# A minibinder against the THUMP domain of rRNA methyltransferase K/L

The binder covered an exposed strand edge, the helical surface beside it and a nearby loop on its target, the THUMP domain of ribosomal RNA large subunit methyltransferase K/L from *Methylococcus capsulatus*.

Target sequence: TAYRVCLWSRLANRILMSLDRFAAATPEALYDGVQRTDWGRHFGPGATLAVDFSSRRSAITHTLFGAQKVKDAIADQFLEHCGRRPSVRLERPDIRINVHLDADQAVIGLDL

Starting minibinder, 91 residues: SEERLFEEVLRRLRNYRFEIVGRDSEGNPVVEVFLRLRGFKNGLVTMRVTVLPEGRIRVTIASLDATRATQEMSLEDFDEELRIIDEHRIR

All structures, and every verdict on how a change affected binding, came from computation rather than measurement. Each trial altered the working design, meaning the best one so far, and was compared with it.

## The paired strands and their surroundings

Trial 1 combined L64V, D65P, T70S and E81L. Binder D65 had hydrogen-bonded to target Q68 and touched K71, while binder E81 lay against target A59 and I60 and hydrogen-bonded to the I60 backbone. Binder L64 and T70 only grazed the target. Predicted binding was greatly reduced. No reliable bound arrangement emerged, so the cause could not be traced.

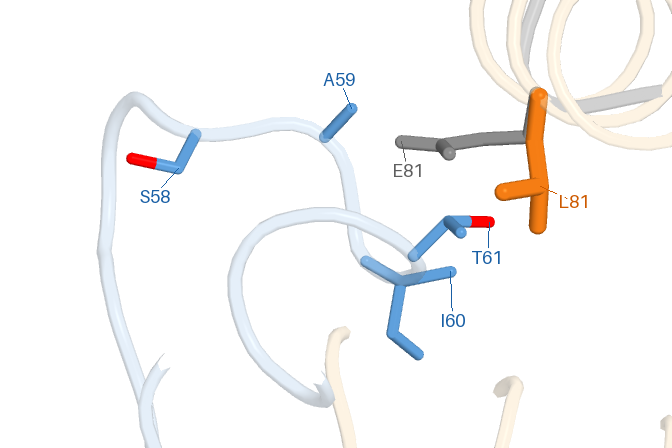
E81L near target A59 and I60, with the variant laid onto the earlier pose; close-ups show old side chains in gray, new ones in orange and target residues in blue. The close-ups each come from a single predicted structure, whose polar contacts are dashed; the description keeps to bonds found in a majority of the models.

Trial 2 made the single change R68L. In binder strand 5, R68 had paired its backbone with target V51 and F53 and formed a salt bridge with D52, close to the like charge of R96. The variant was expected to be a weaker binder. Leucine preserved the pairing and still touched target D52, suggesting that the lost salt bridge had been worth more than any repulsion from R96.

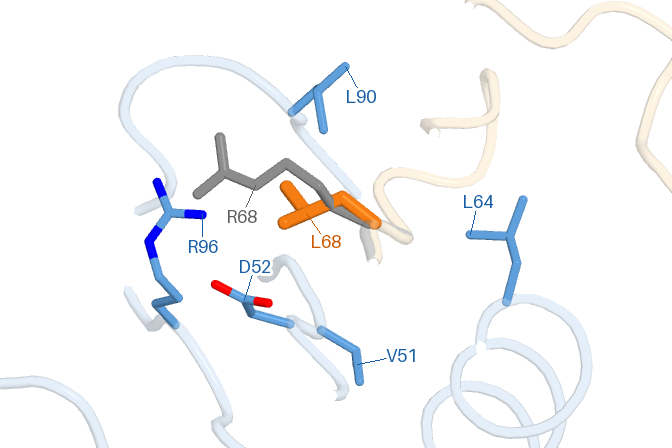
R68L beside target V51, D52 and R96.

Trial 3 introduced A66M in the same strand. The alanine had nestled among target A50, V88, R89 and L90, its backbone hydrogen-bonded to V51. The change was predicted to be very harmful. Methionine kept those partners, while binder R68 stopped resting against target D52 and binder A69 reached target L64. The longer side chain may have strained the fit in a tight space.

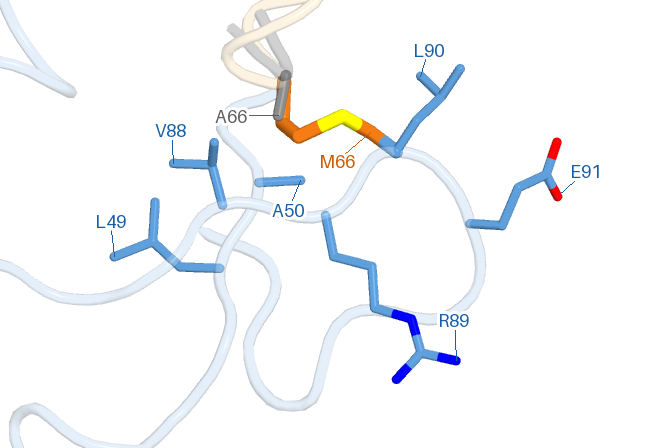
A66M among target A50, V88, R89 and L90.

Trial 4 put A66T at that site, together with F40K and H88F. Binder F40 had covered target L64, F65 and Q68, and binder H88 had also touched F65. Predicted binding fell sharply, and the binder could not be placed with confidence. Crowding by threonine or a charge beside hydrophobic residues could have contributed.

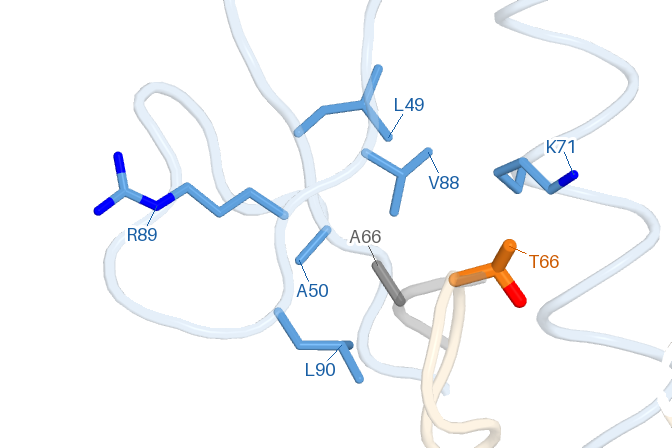
A66T near target A50, V88 and L90.

Trial 5 combined V59L, R68N and Q71Y. Binder V59 and Q71 had both touched target I60, and binder R68 had supplied the salt bridge to target D52. A much weaker binder was expected. The binder shifted, with its tyrosine reaching target F53, T63 and L64 and its T70 pairing with the target strand. These gains apparently did not offset losses that included the salt bridge and the contacts of binder positions 59 and 61 with target I60.

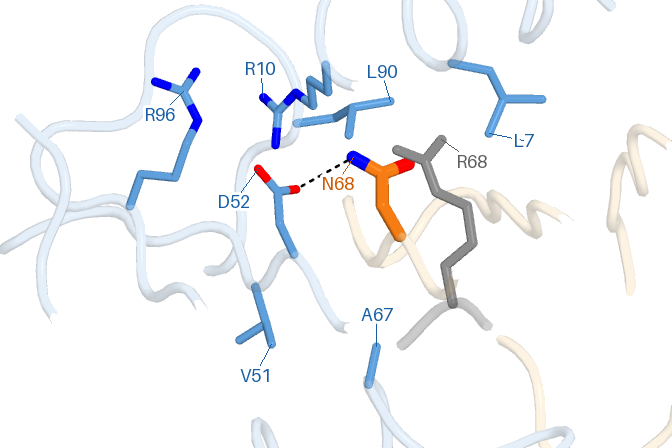
R68N near target V51, D52 and R96.

Trial 6 made I61E, A66G, T67I and E81D. Binder I61 had touched target I60 and L64, and binder T67 had touched target A67, Q68 and K71. Binder A66 sat by the target loop, and binder E81 by target I60. Predicted binding was essentially unchanged. Glycine kept only the backbone bond, aspartate made no lasting contact, and glutamate retained only target L64. In possible compensation, isoleucine added target L64 and binder T70 paired with target F53 and S55. The changes were not carried forward.

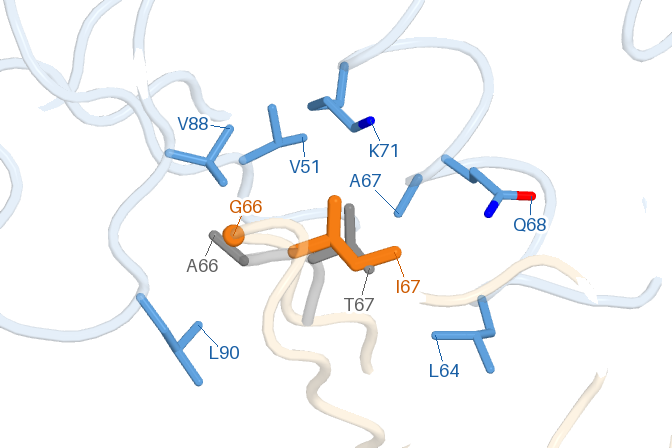
A66G and T67I with target V51, L64, A67, Q68 and K71.

Trial 7 tested A66F alone, replacing the methyl group that lay against target A50, V88, R89 and L90. This was predicted to diminish binding severely. No dependable model of the complex resulted, consistent with too little room for an aromatic ring.

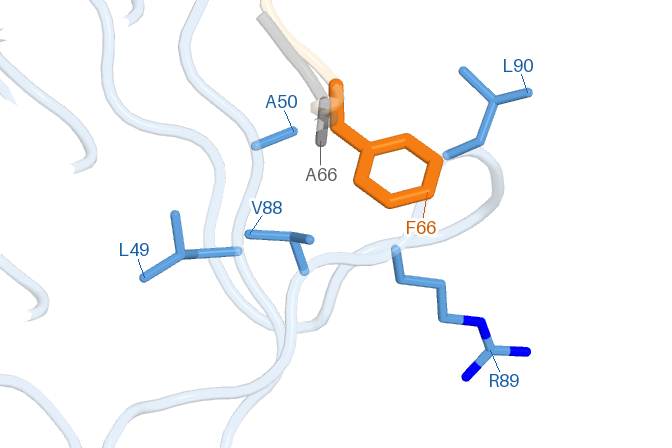
A66F beside target A50, V88, R89 and L90.

Trial 8 combined R38H, D65N, A66L and E81G. Binder R38 had only brushed target F65, whereas the other residues had engaged target Q68, the loop around V88 and the I60 backbone, respectively. Predicted binding was far lower, and the binder's placement was uncertain. Bulk at binder position 66 was again a plausible cause, though it was not isolated.

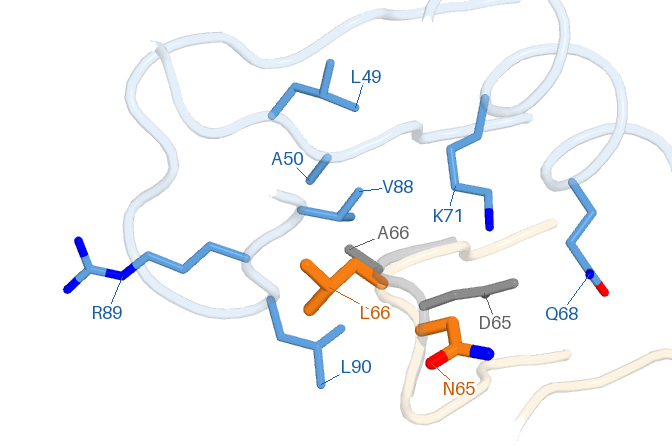
A66L and D65N near target A50, Q68, K71 and L90.

## The helical face

Trial 9 made I61R, T67A and E81L. The original side chains had met target I60 and L64; A67, Q68 and K71; and A59 and I60, respectively. The set was predicted to be harmful. In a shifted complex, arginine hydrogen-bonded to the backbone of target T63 and L64, alanine reached only target A67, and leucine touched target I60 without a hydrogen bond. Binder T70 gained strand pairing, but thinner coverage of the helical face probably mattered more.

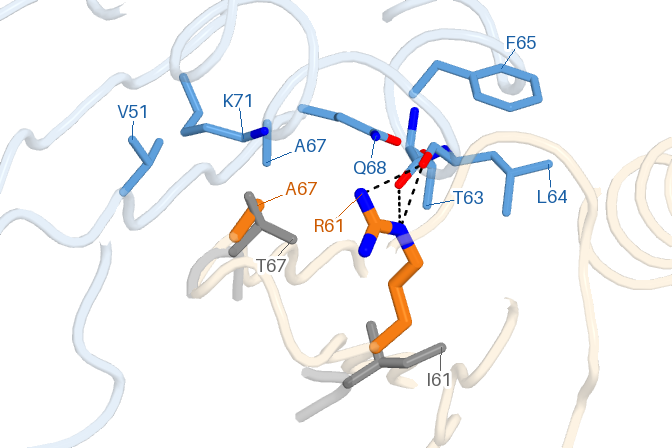
T67A and I61R facing target T63, L64, A67 and Q68.

Trial 10 tested F40L in a binder loop, where the ring had spanned target L64, F65 and Q68. The change was predicted to be harmless, though it offered no clear gain and was not kept. Leucine touched only target F65, which suggested that a smaller hydrophobic contact was enough here.

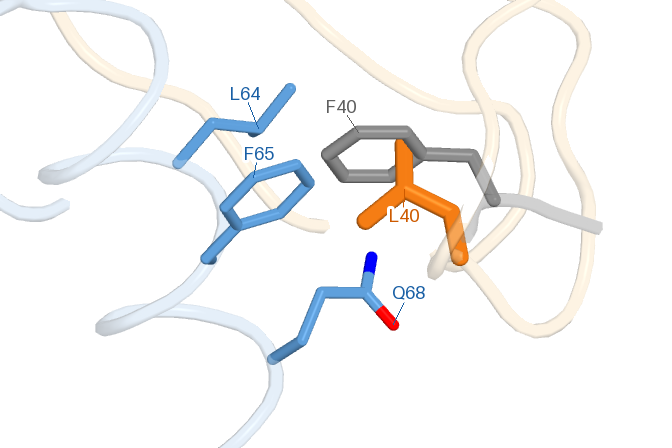
F40L beside target L64, F65 and Q68.

Trial 11 combined I61L, Q71M and E81R, all at binder positions that had touched target I60. Predicted binding dropped steeply. With no trustworthy bound structure, contacts could not explain the result.

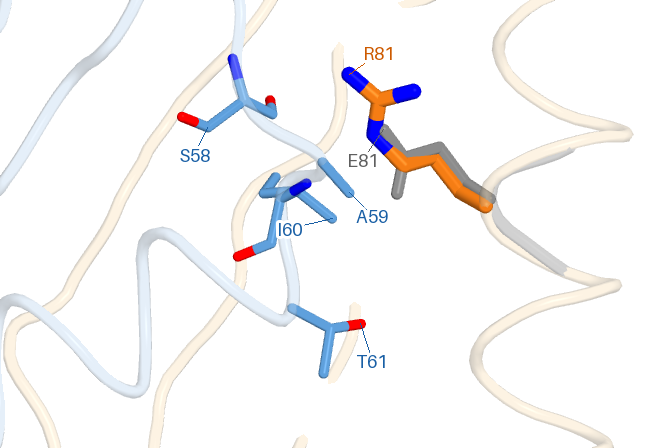
E81R near target A59, I60 and T61, with the variant laid onto the earlier pose.

Trial 12 made D65E, lengthening a binder loop residue that had hydrogen-bonded to target Q68 and touched K71. Predicted binding was improved, and this variant replaced the starting sequence as the working design. Glutamate kept those contacts and added a salt bridge to target K71, while binder S63 gained a hydrogen bond to target Q68. The extra methylene probably brought the carboxylate within reach of the lysine's charge.

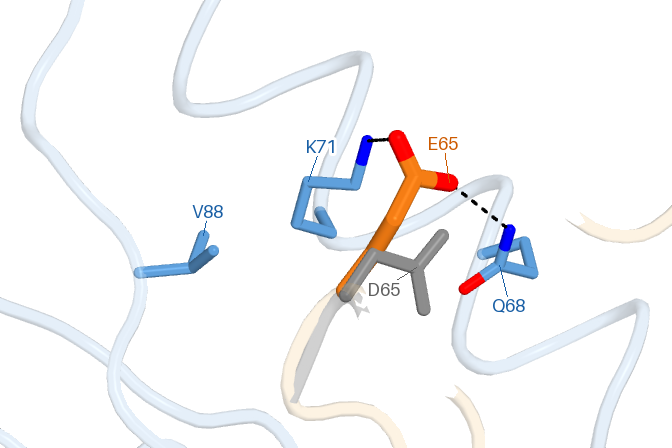
D65E with target Q68 and K71.

Trial 13 added I61F, E81N and I85L. Binder I61 had lain against target I60 and L64, binder E81 had bonded to the I60 backbone, and binder I85 had skimmed target T61. The result was expected to be a stronger binder, and all three changes were carried forward. Phenylalanine kept both hydrophobic partners, asparagine touched target I60, and leucine grazed target L64. Binder T70 paired with target F53 and S55, and binder Q71 hydrogen-bonded to S55, although binder V45, V59 and S63 lost contacts. Longer strand pairing may have helped, but it had also appeared in trials 5, 6 and 9 without a net benefit.

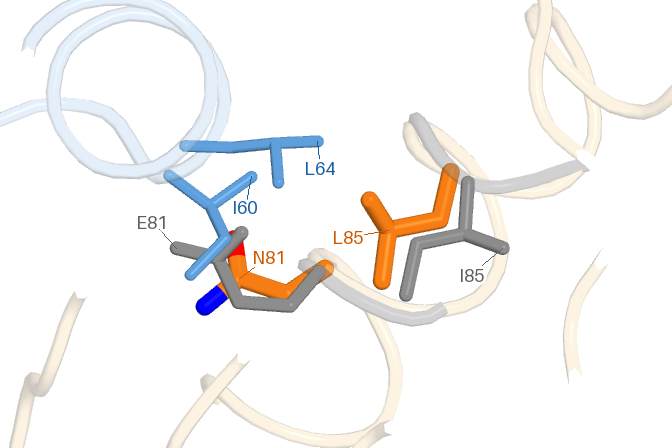
E81N and I85L near target I60 and L64, with the old binder laid onto the new pose.

Trial 14 combined F34H, Q71M, E76R and H88F. Binder Q71 had touched target I60 and hydrogen-bonded to S55, T63 and the S58 backbone. Binder H88 had met target F65, while binder F34 and E76 had no persistent target partners. Together the changes were predicted to boost binding, and they entered the working design. Methionine lay against target I60 and T63, the new phenylalanine covered target T61 and F65, and binder L85 reached target I60. Fuller hydrophobic burial was a likely reason, though no single change could be credited.

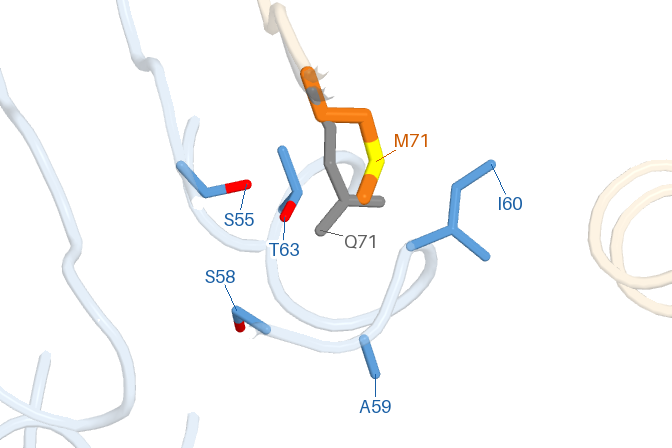
Q71M among target S55, S58, I60 and T63.

## Between the strand edge and the helix

Trial 15 made L37Y, S63N, R68K and A69V. Binder L37 and S63 had lightly touched target L64 and L90, respectively. Binder R68 had formed its salt bridge with target D52, and binder A69 had rested on target T63. Predicted binding was strongly reduced. Lysine kept the backbone pairing but, despite its charge, not the salt bridge. Valine met target L64 instead of T63, and binder F40 came away from the helical face. Losses on both sides of the interface probably added up.

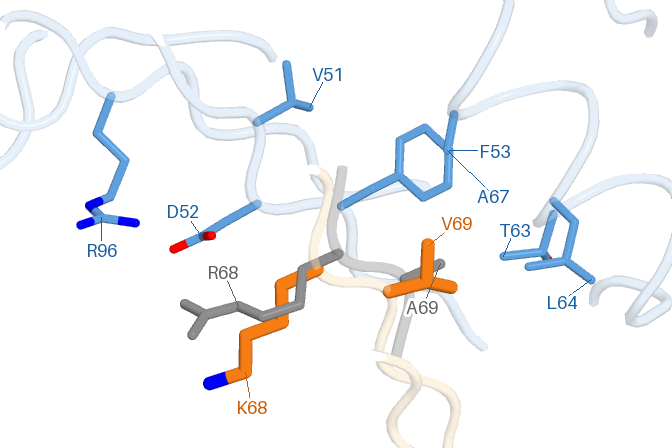
R68K and A69V near target D52, F53, T63 and L64.

Trial 16 tested A66I, where alanine still sat among target A50, V88, R89 and L90 and bonded to V51. The change was predicted to diminish binding. Isoleucine touched target Q68 instead, binder T67 moved against target A50, V51 and L90, and binder E65 lost its salt bridge. The branched side chain seemed not to fit, displacing this stretch of the binder.

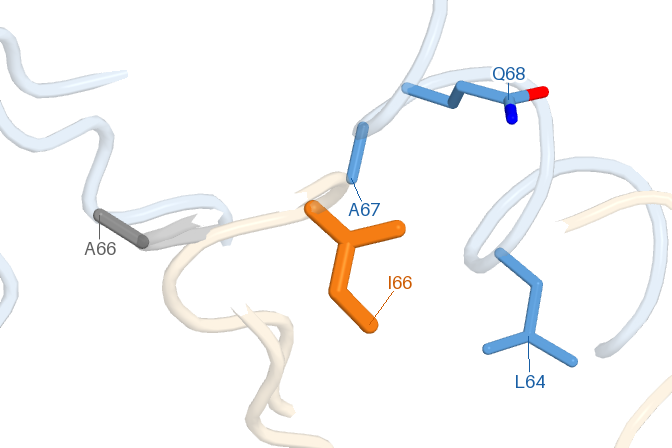
A66I with target L64, A67 and Q68, with the old binder laid onto the new pose.

## The whole interface

The best design came from trial 14 and carried F34H, I61F, D65E, Q71M, E76R, E81N, I85L and H88F. Its interface was modelled with confidence, and its predicted binding was greatly improved over the start.

Final sequence: SEERLFEEVLRRLRNYRFEIVGRDSEGNPVVEVHLRLRGFKNGLVTMRVTVLPEGRIRVTFASLEATRATMEMSLRDFDENLRILDEFRIR

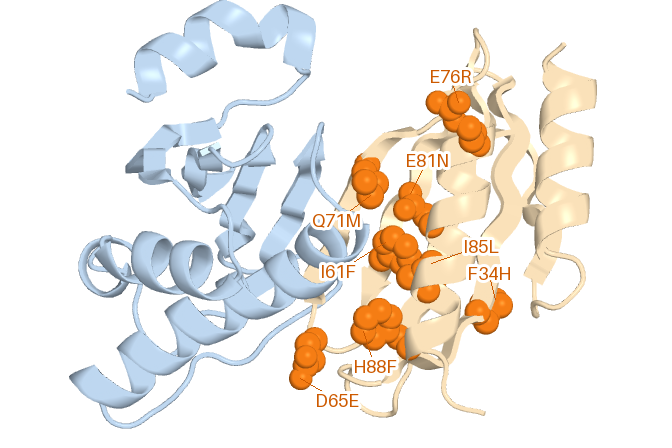
The final complex, with the target in pale blue, the binder in pale orange and side chains that differ from the start as orange spheres.

The predictions favored a binder strand whose backbone, at positions 66, 68 and 70, paired with target V51, F53 and S55. They favored alanine at binder position 66, arginine at 68 to meet target D52, and glutamate at 65 to reach target K71, with binder T67 resting against the helix.

Over the target's hydrophobic I60, L64 and F65, the preferred design placed F61, M71, L85 and F88, although these were tested only in groups. Binder position 40 accepted either phenylalanine or leucine. The predictions argued against enlarging binder position 66, giving up the salt bridge to target D52 and, less certainly, stripping contacts from the helical face.